# Minibinder mutations against the mitochondrial 10 kDa heat shock protein

The target was the mitochondrial 10 kDa heat shock protein.

Target sequence: MAGQAFRKFLPLFDRVLVERSAAETVTKGGIMLPEKSQGKVLQATVVAVGSGSKGKGGEIQPVSVKVGDKVLLPEYGGTKVVLDDKDYFLFRDGDILGKYVD

Starting binder sequence: SSLIAELAIRVGEFLVEALKENPLGEVFNLENIERLRDVMEEVGLPEDQFEDLYVAEEEDENGRPYLVLQMRIRGYVIRHFIFEDRVEFVIQQ

Co-folded model of the target and the binder:
Amino acid sequence: MAGQAFRKFLPLFDRVLVERSAAETVTKGGIMLPEKSQGKVLQATVVAVGSGSKGKGGEIQPVSVKVGDKVLLPEYGGTKVVLDDKDYFLFRDGDILGKYVD
Amino acid sequence: SSLIAELAIRVGEFLVEALKENPLGEVFNLENIERLRDVMEEVGLPEDQFEDLYVAEEEDENGRPYLVLQMRIRGYVIRHFIFEDRVEFVIQQ
């Protein structure tokens, strides 16, 4: 959230940090899934957001997602960021394909 | 050559001034983030040309926190290391 004290990682401007959902490695029957069959997981949870982009009138347009949102990522893109031995990915807000709403 | 170096220098100067006015944890408040955007635009490298733009907190050898501003553009990575009393930077290709 913009304006609060820094909390280890701050995406700037329209960048958004996400954590991909875990891929299944074992079927419900206990069969180990091959690495190729696990595919790239495109669902992720937003863990940090930037303040947004600057609009034509000079006002800041907030990013379209918030911390905790579930989102759908494009198949390619994003930059891997490793924090505390865990993988996260940095995307532009505009490159996120959509968010799940309840 | 000179545009990436000019950016690193100008951002470094901005960060030094921000440290004079703010404790380390407040260097990247909303006002200063927008001033950073302005510095980047003045150099001619607006934020939408960058691949990576973020700040991360790290700890030095004594467990004291410092900030790293990372800016990735045109095959260069610019890192500013922001300590309580100084700013340093490196440019890597």
């Amino acid at each position: 959230m913009a304006g609060q004290a820094f909390r280890k990682f701050l995406p700037l401007f329209d960048r958004v940090l996400v954590e991909r959902s875990a891929a299944e490695t074992v079927t419900k029957g206990g069969i180990m899934l091959p690495e190729k069959s696990q595919g790239k997981v495109l669902q992720a949870t937003v863990v940090a957001v930037g303040s947004g982009s600057k609009g034509k009138g000079g006002e800041i347009q907030p990013v379209s997602v918030k911390v905790g949102d579930k989102v759908l990522l494009p198949e390619y893109g994003g930059t891997k960021v490793v924090l505390d031995d865990k993988d996260y990915f940095l995307f532009r807000d505009g490159d996120i394909l959509g968010k799940y709403v309840d | 050559s000179s545009l990436i170096a000019e950016l690193a220098i100008r951002v470094g100067e901005f960060l030094v001034e921000a440290l004079k006015e703010n404790p380390l944890g407040e260097v990247f408040n909303l006002e200063n983030i927008e001033r950073l955007r302005d510095v980047m635009e003045e150099v001619g490298l607006p934020e939408d040309q960058f691949e990576d733009l973020y700040v991360a907190e790290e700890e030095d050898e004594n467990g004291r926190p410092y900030l790293v501003l990372q800016m990735r553009i045109r095959g260069y990575v610019i890192r500013h290391f922001i300590f309580e009393d100084r700013v340093e930077f490196v440019i890597q290709q």

All structures and binding effects described here were computed, and only experiments could confirm them.

## Round 1: E47D + Q49E + L53D

The binder mutations E47D + Q49E + L53D decreased predicted affinity and were discarded. In the loop before strand 1, the shorter D47 still touched target F13 but lost the salt bridge to target R15. Position 49 only grazed target R92 before and after. On strand 1, D53 kept its backbone hydrogen bond with target L12 and formed its own salt bridge to R15, while binder E57 lost its packing against target K8. The relocated salt bridge may not have compensated for placing a charge beside hydrophobic L12 and F13.

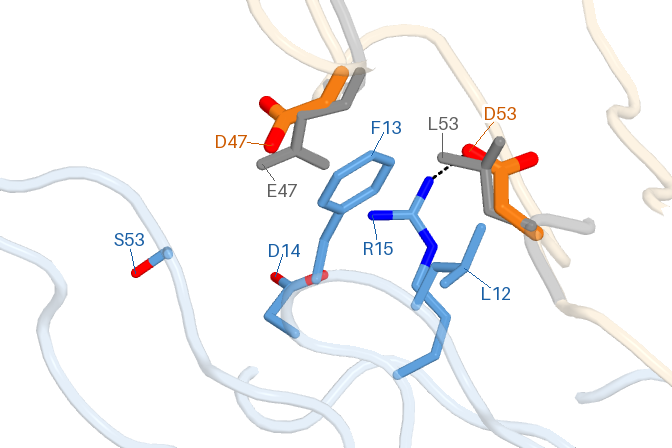
L53D and E47D near target L12, F13, D14 and R15, with old side chains gray, new ones orange and target residues blue. The close-ups each come from a single predicted structure, whose polar contacts are dashed; a bond that most other predictions lack is treated as absent in the text.

## Round 2: Y54F

Y54F left predicted affinity essentially unchanged, so the starting sequence remained the working design. Both rings lay against target F9 from binder strand 1, suggesting that the tyrosine hydroxyl contributed little.

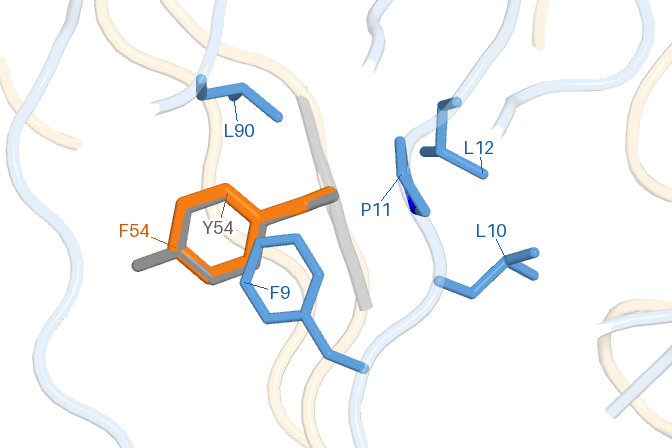
Y54F with target F9, L10, P11, L12 and L90.

## Round 3: Y54I + V55W + L67W

With Y54I + V55W + L67W, the binder was much less likely to bind, by the model, and had no reliable placement. Previously, Y54 had contacted target F9, V55 had contacted target F6 and L12, and L67 on strand 2 had also reached F6. Tryptophans may have crowded this patch, although losing the ring at 54 could also have mattered.

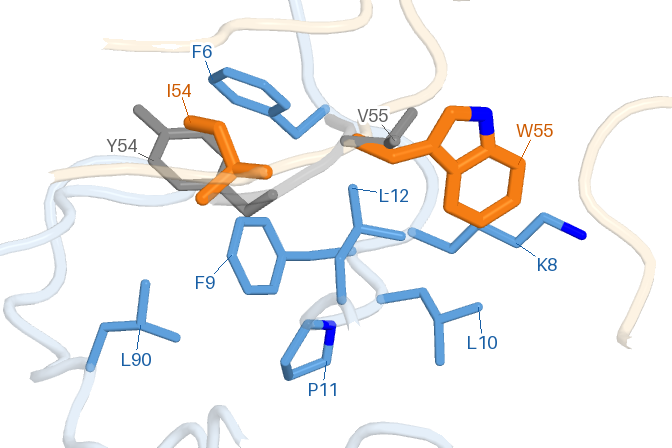
V55W and Y54I with target F6, F9, L10 and L12.

## Round 4: E47Y + Y54H

E47Y + Y54H sharply decreased predicted affinity, and no dependable complex emerged. Tyrosine removed the charge that had paired with target R15, while histidine offered target F9 a smaller, more polar ring. Either could have been responsible.

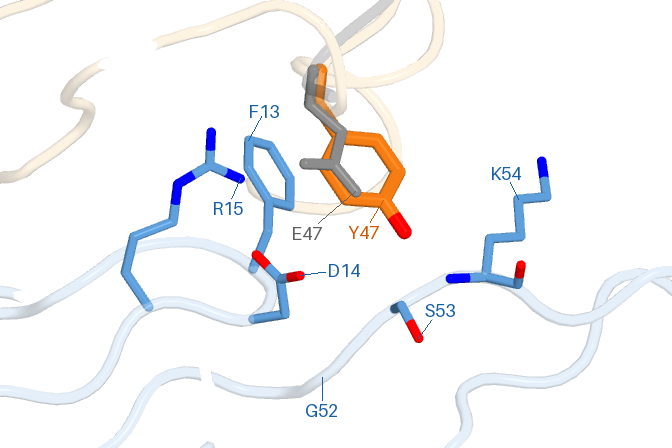
E47Y, overlaid on the earlier pose, near target F13, D14 and R15.

## Round 5: E34M + L53Y

Predicted affinity also fell steeply with E34M + L53Y, leaving the binding position uncertain. E34 on helix 2 had rested against target I60, and L53 against target F13 and R15. Tyrosine may have been too bulky for the leucine's place, but its effect was not separated from that of methionine.

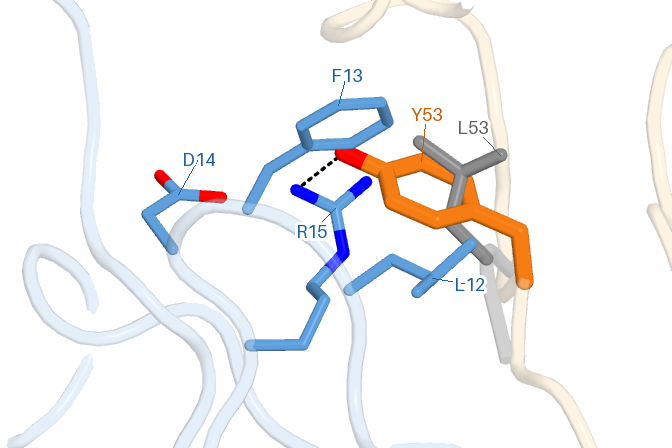
L53Y with target L12, F13, D14 and R15.

## Round 6: I73Y

I73Y increased predicted affinity and became the working design. Neither residue at this strand 2 position touched the target consistently, and binder M40 lost its packing against target F13. The contacts did not explain the gain, which may have arisen within the binder's own fold.

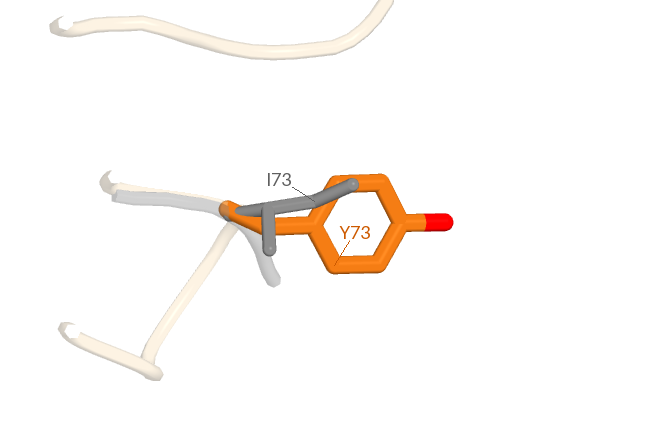
I73Y, with no target residue close enough to be drawn.

## Round 7: E51L

E51L alone made binding far less likely, by the model, with no trustworthy pose. E51 on strand 1 had only brushed target R15, so direct contact explained little. Its negative charge may have complemented this basic part of the target or supported the binder's structure.

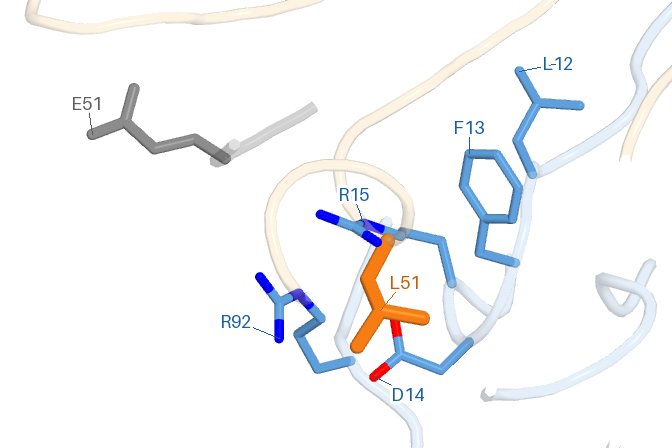
E51L, overlaid on the earlier pose, near target F13, R15 and R92.

## Round 8: D48S + Y54F + Y73V

D48S + Y54F + Y73V decreased predicted affinity and was not kept. S48 preserved the loop's backbone hydrogen bond to target R92, F54 still met target F9, and V73 remained off the interface. Binder M40 regained contact with target F13. Because Y54F alone had been neutral, the likelier causes were losing the favorable Y73 or the negative charge near R92.

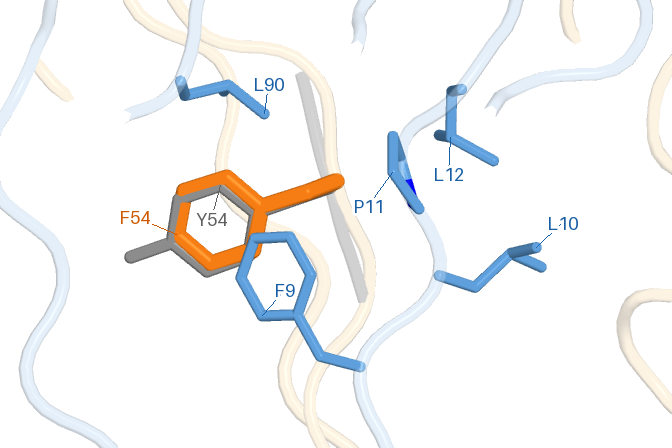
Y54F beside target F9, P11 and L90.

## Round 9: E47R

E47R produced a large decrease in predicted affinity. Arginine retained the contact with target F13 and the backbone hydrogen bond to target R15, but the salt bridge disappeared, as did the packing of binder L53 against target L12. Glutamate's unfavorable proximity to target D14 was also removed, yet pairing with R15 appeared to matter more. This was consistent with rounds 1 and 4, where position 47 was also changed from glutamate.

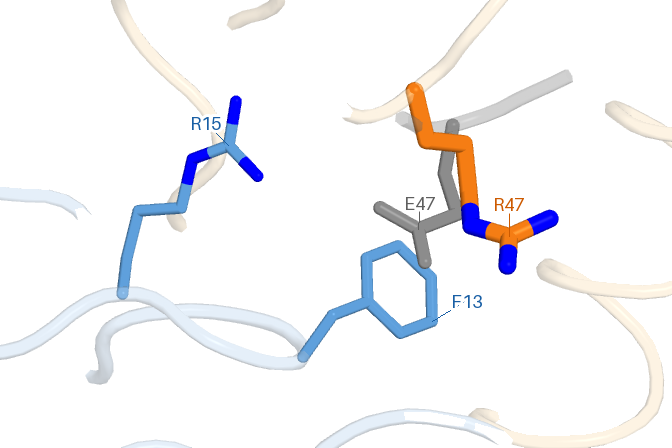
E47R with target F13 and R15.

## Round 10: I33Y + E34L

The helix 2 mutations I33Y + E34L greatly decreased predicted affinity. Y33 kept the contacts with target L12 and F13 and additionally reached target S51, while L34 still touched target I60. However, binder R37 lost its hydrogen bond to the backbone of target G52. The larger ring may have disturbed the seating of the helix, or losing an acid near target K54 may have been costly.

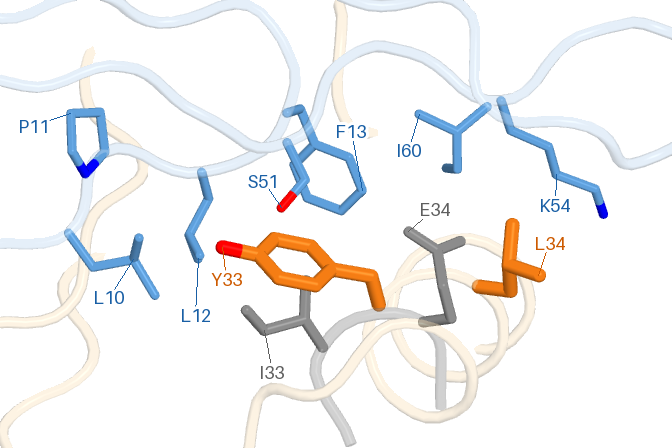
I33Y and E34L with target L12, F13, S51, K54 and I60.

## Round 11: A5R + Y54F + A56V

A5R + Y54F + A56V increased predicted affinity, and all three mutations joined Y73 in the working design. Position 5 on helix 1 made no persistent target contact. On strand 1, F54 now reached target L90 as well as F9, and V56 settled against F9, which alanine had only skimmed. Valine suits a β-strand and adds hydrophobic surface, so fuller coverage of F9 was a plausible explanation, although neither A56V nor A5R was tested alone.

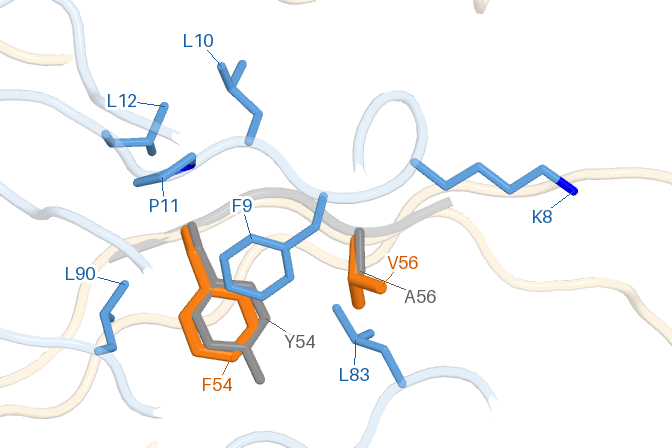
Y54F and A56V with target K8, F9, L83 and L90.

## Round 12: L36N + L53R + F54Q

By the model, L36N + L53R + F54Q was far less likely to bind and could not be placed reliably. L36 on helix 2 and L53 had both contacted target F13, and F54 had covered target F9 and L90. Polar replacements probably suited these hydrophobic surfaces poorly, and R53 may also have been repelled by target R15.

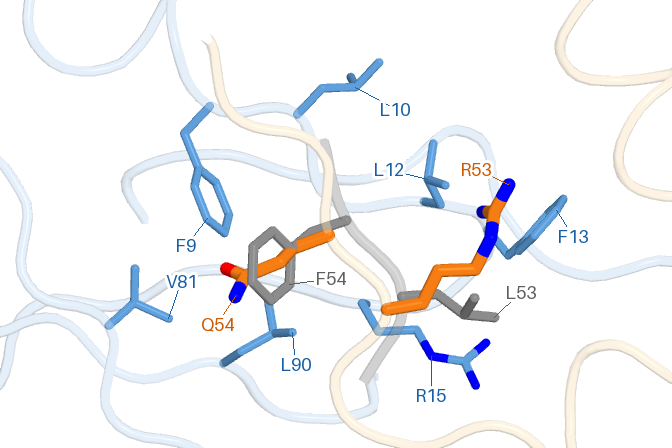
L53R and F54Q, overlaid on the earlier pose, near target F9, F13, R15 and L90.

## Round 13: L53Y + E57N

A large decrease in predicted affinity followed L53Y + E57N. Y53 kept the backbone bond with target L12 and the contacts with target F13 and R15. Further along strand 1, N57 kept the backbone bond with target K8 and gained contact with target F6. These contacts did not account for the decline. L53Y was shared with round 5, which cast suspicion on it, but the lost charge beside K8 could also have contributed.

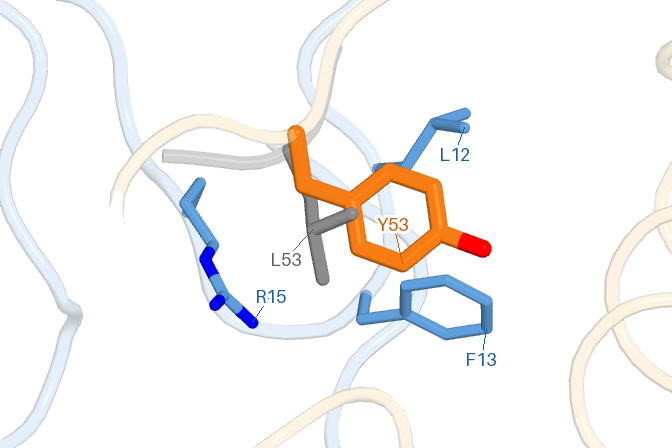
L53Y with target L12, F13 and R15.

## Round 14: L36S + D52K + L69T

L36S + D52K + L69T strongly decreased predicted affinity and gave no credible arrangement of the two chains. L36 had contacted target F13, D52 on strand 1 had contacted target T79, and L69 on strand 2 had lightly touched target L12. Replacing the leucines may have weakened hydrophobic packing, while K52 brought positive charge toward target R15 and R92.

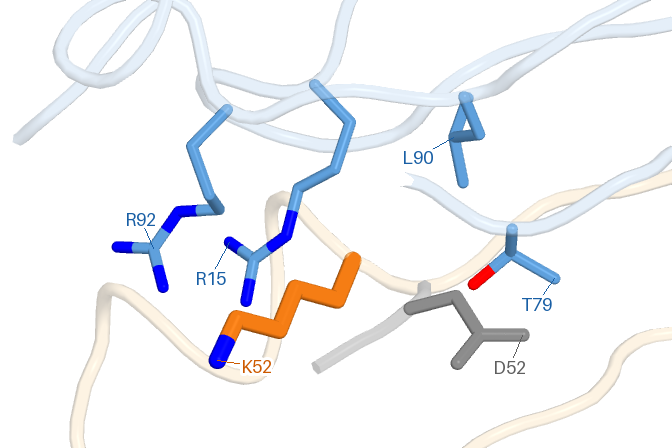
D52K, overlaid on the earlier pose, near target R15, T79, L90 and R92.

## Round 15: L36A + M40S

L36A + M40S made the binder much less likely to bind, by the model. On helix 2, L36 had rested on target F13 and M40 had grazed it, whereas neither smaller residue maintained a target contact. Together with rounds 12 and 14, this suggested that F13 needed a sizeable hydrophobic partner at position 36, though that position was never changed alone.

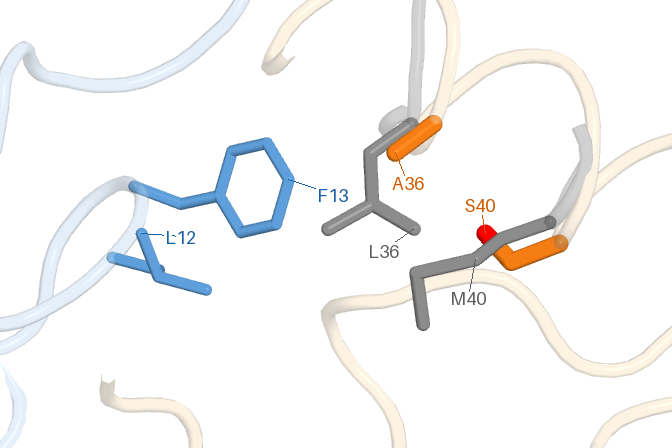
L36A and M40S with target L12 and F13.

## Round 16: I9R + Q70H

Predicted affinity increased with I9R + Q70H, and both were carried into the working design. Neither position 9 on helix 1 nor position 70 on strand 2 contacted the target steadily, before or after. Binder D52 gained a contact with target L90, so the benefit may have come indirectly through the seating of strand 1. It could not be assigned to either mutation.

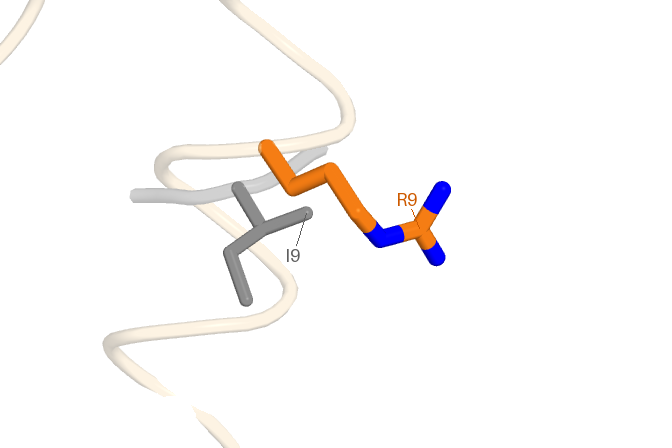
I9R, with no target residue near enough to be shown.

## Round 17: E26Y + E51K + D52F

E26Y + E51K + D52F greatly decreased predicted affinity and shifted the binder's pose. Loop position 26 remained out of contact. K51 lost the light contacts with target R15 and R92, and F52 lost the hydrogen bond to target T79 and the packing against T79 and L90. Binder D48 and F50 no longer bonded to R92, and F54 left L90. Removing acids from this basic region probably contributed, in agreement with rounds 7 and 14.

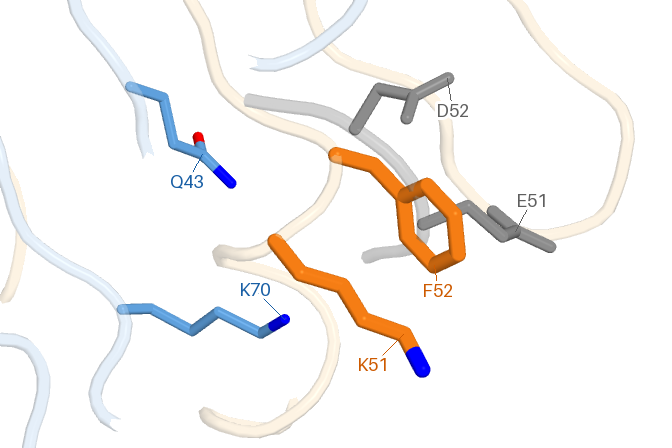
D52F and E51K, with the old binder overlaid on the new pose, near target Q43 and K70.

## Final design

The best design came from round 16 and carried A5R + I9R + Y54F + A56V + Q70H + I73Y. Its predicted affinity was far higher than that of the starting binder, and its interface was modelled with confidence.

Final binder sequence: SSLIRELARRVGEFLVEALKENPLGEVFNLENIERLRDVMEEVGLPEDQFEDLFVVEEEDENGRPYLVLHMRYRGYVIRHFIFEDRVEFVIQQ

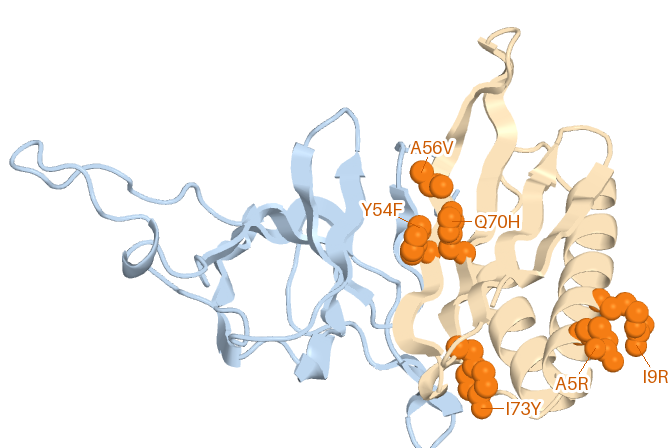
The final complex, with the target pale blue, the binder pale orange and side chains that differ from the start as orange spheres.

## What the predictions favored

The predictions favored a binder strand paired with the target backbone, with binder L53, V55 and E57 bonding to target L12, L10 and K8, respectively. Hydrophobic side chains accompanied this pairing: binder F54 and V56 against target F9, and binder I33, L36 and L53 around target F13. Binder R37 and D38 secured helix 2 through target G52 and K54.

Near target R15 and R92, acidic residues were preferred. Single mutations supported glutamate at binder positions 47 and 51, while combined mutations suggested keeping D52 beside target T79. Away from the interface, Y73 helped on its own, and R5, R9 and H70 appeared in favorable combinations.

The changes to avoid, by the model, were removing or reversing those negative charges, placing small or polar residues against target F9 and F13, and introducing bulky rings at binder positions 33, 53, 55 or 67. The last two cautions rested on combined mutations and were less certain for any single position.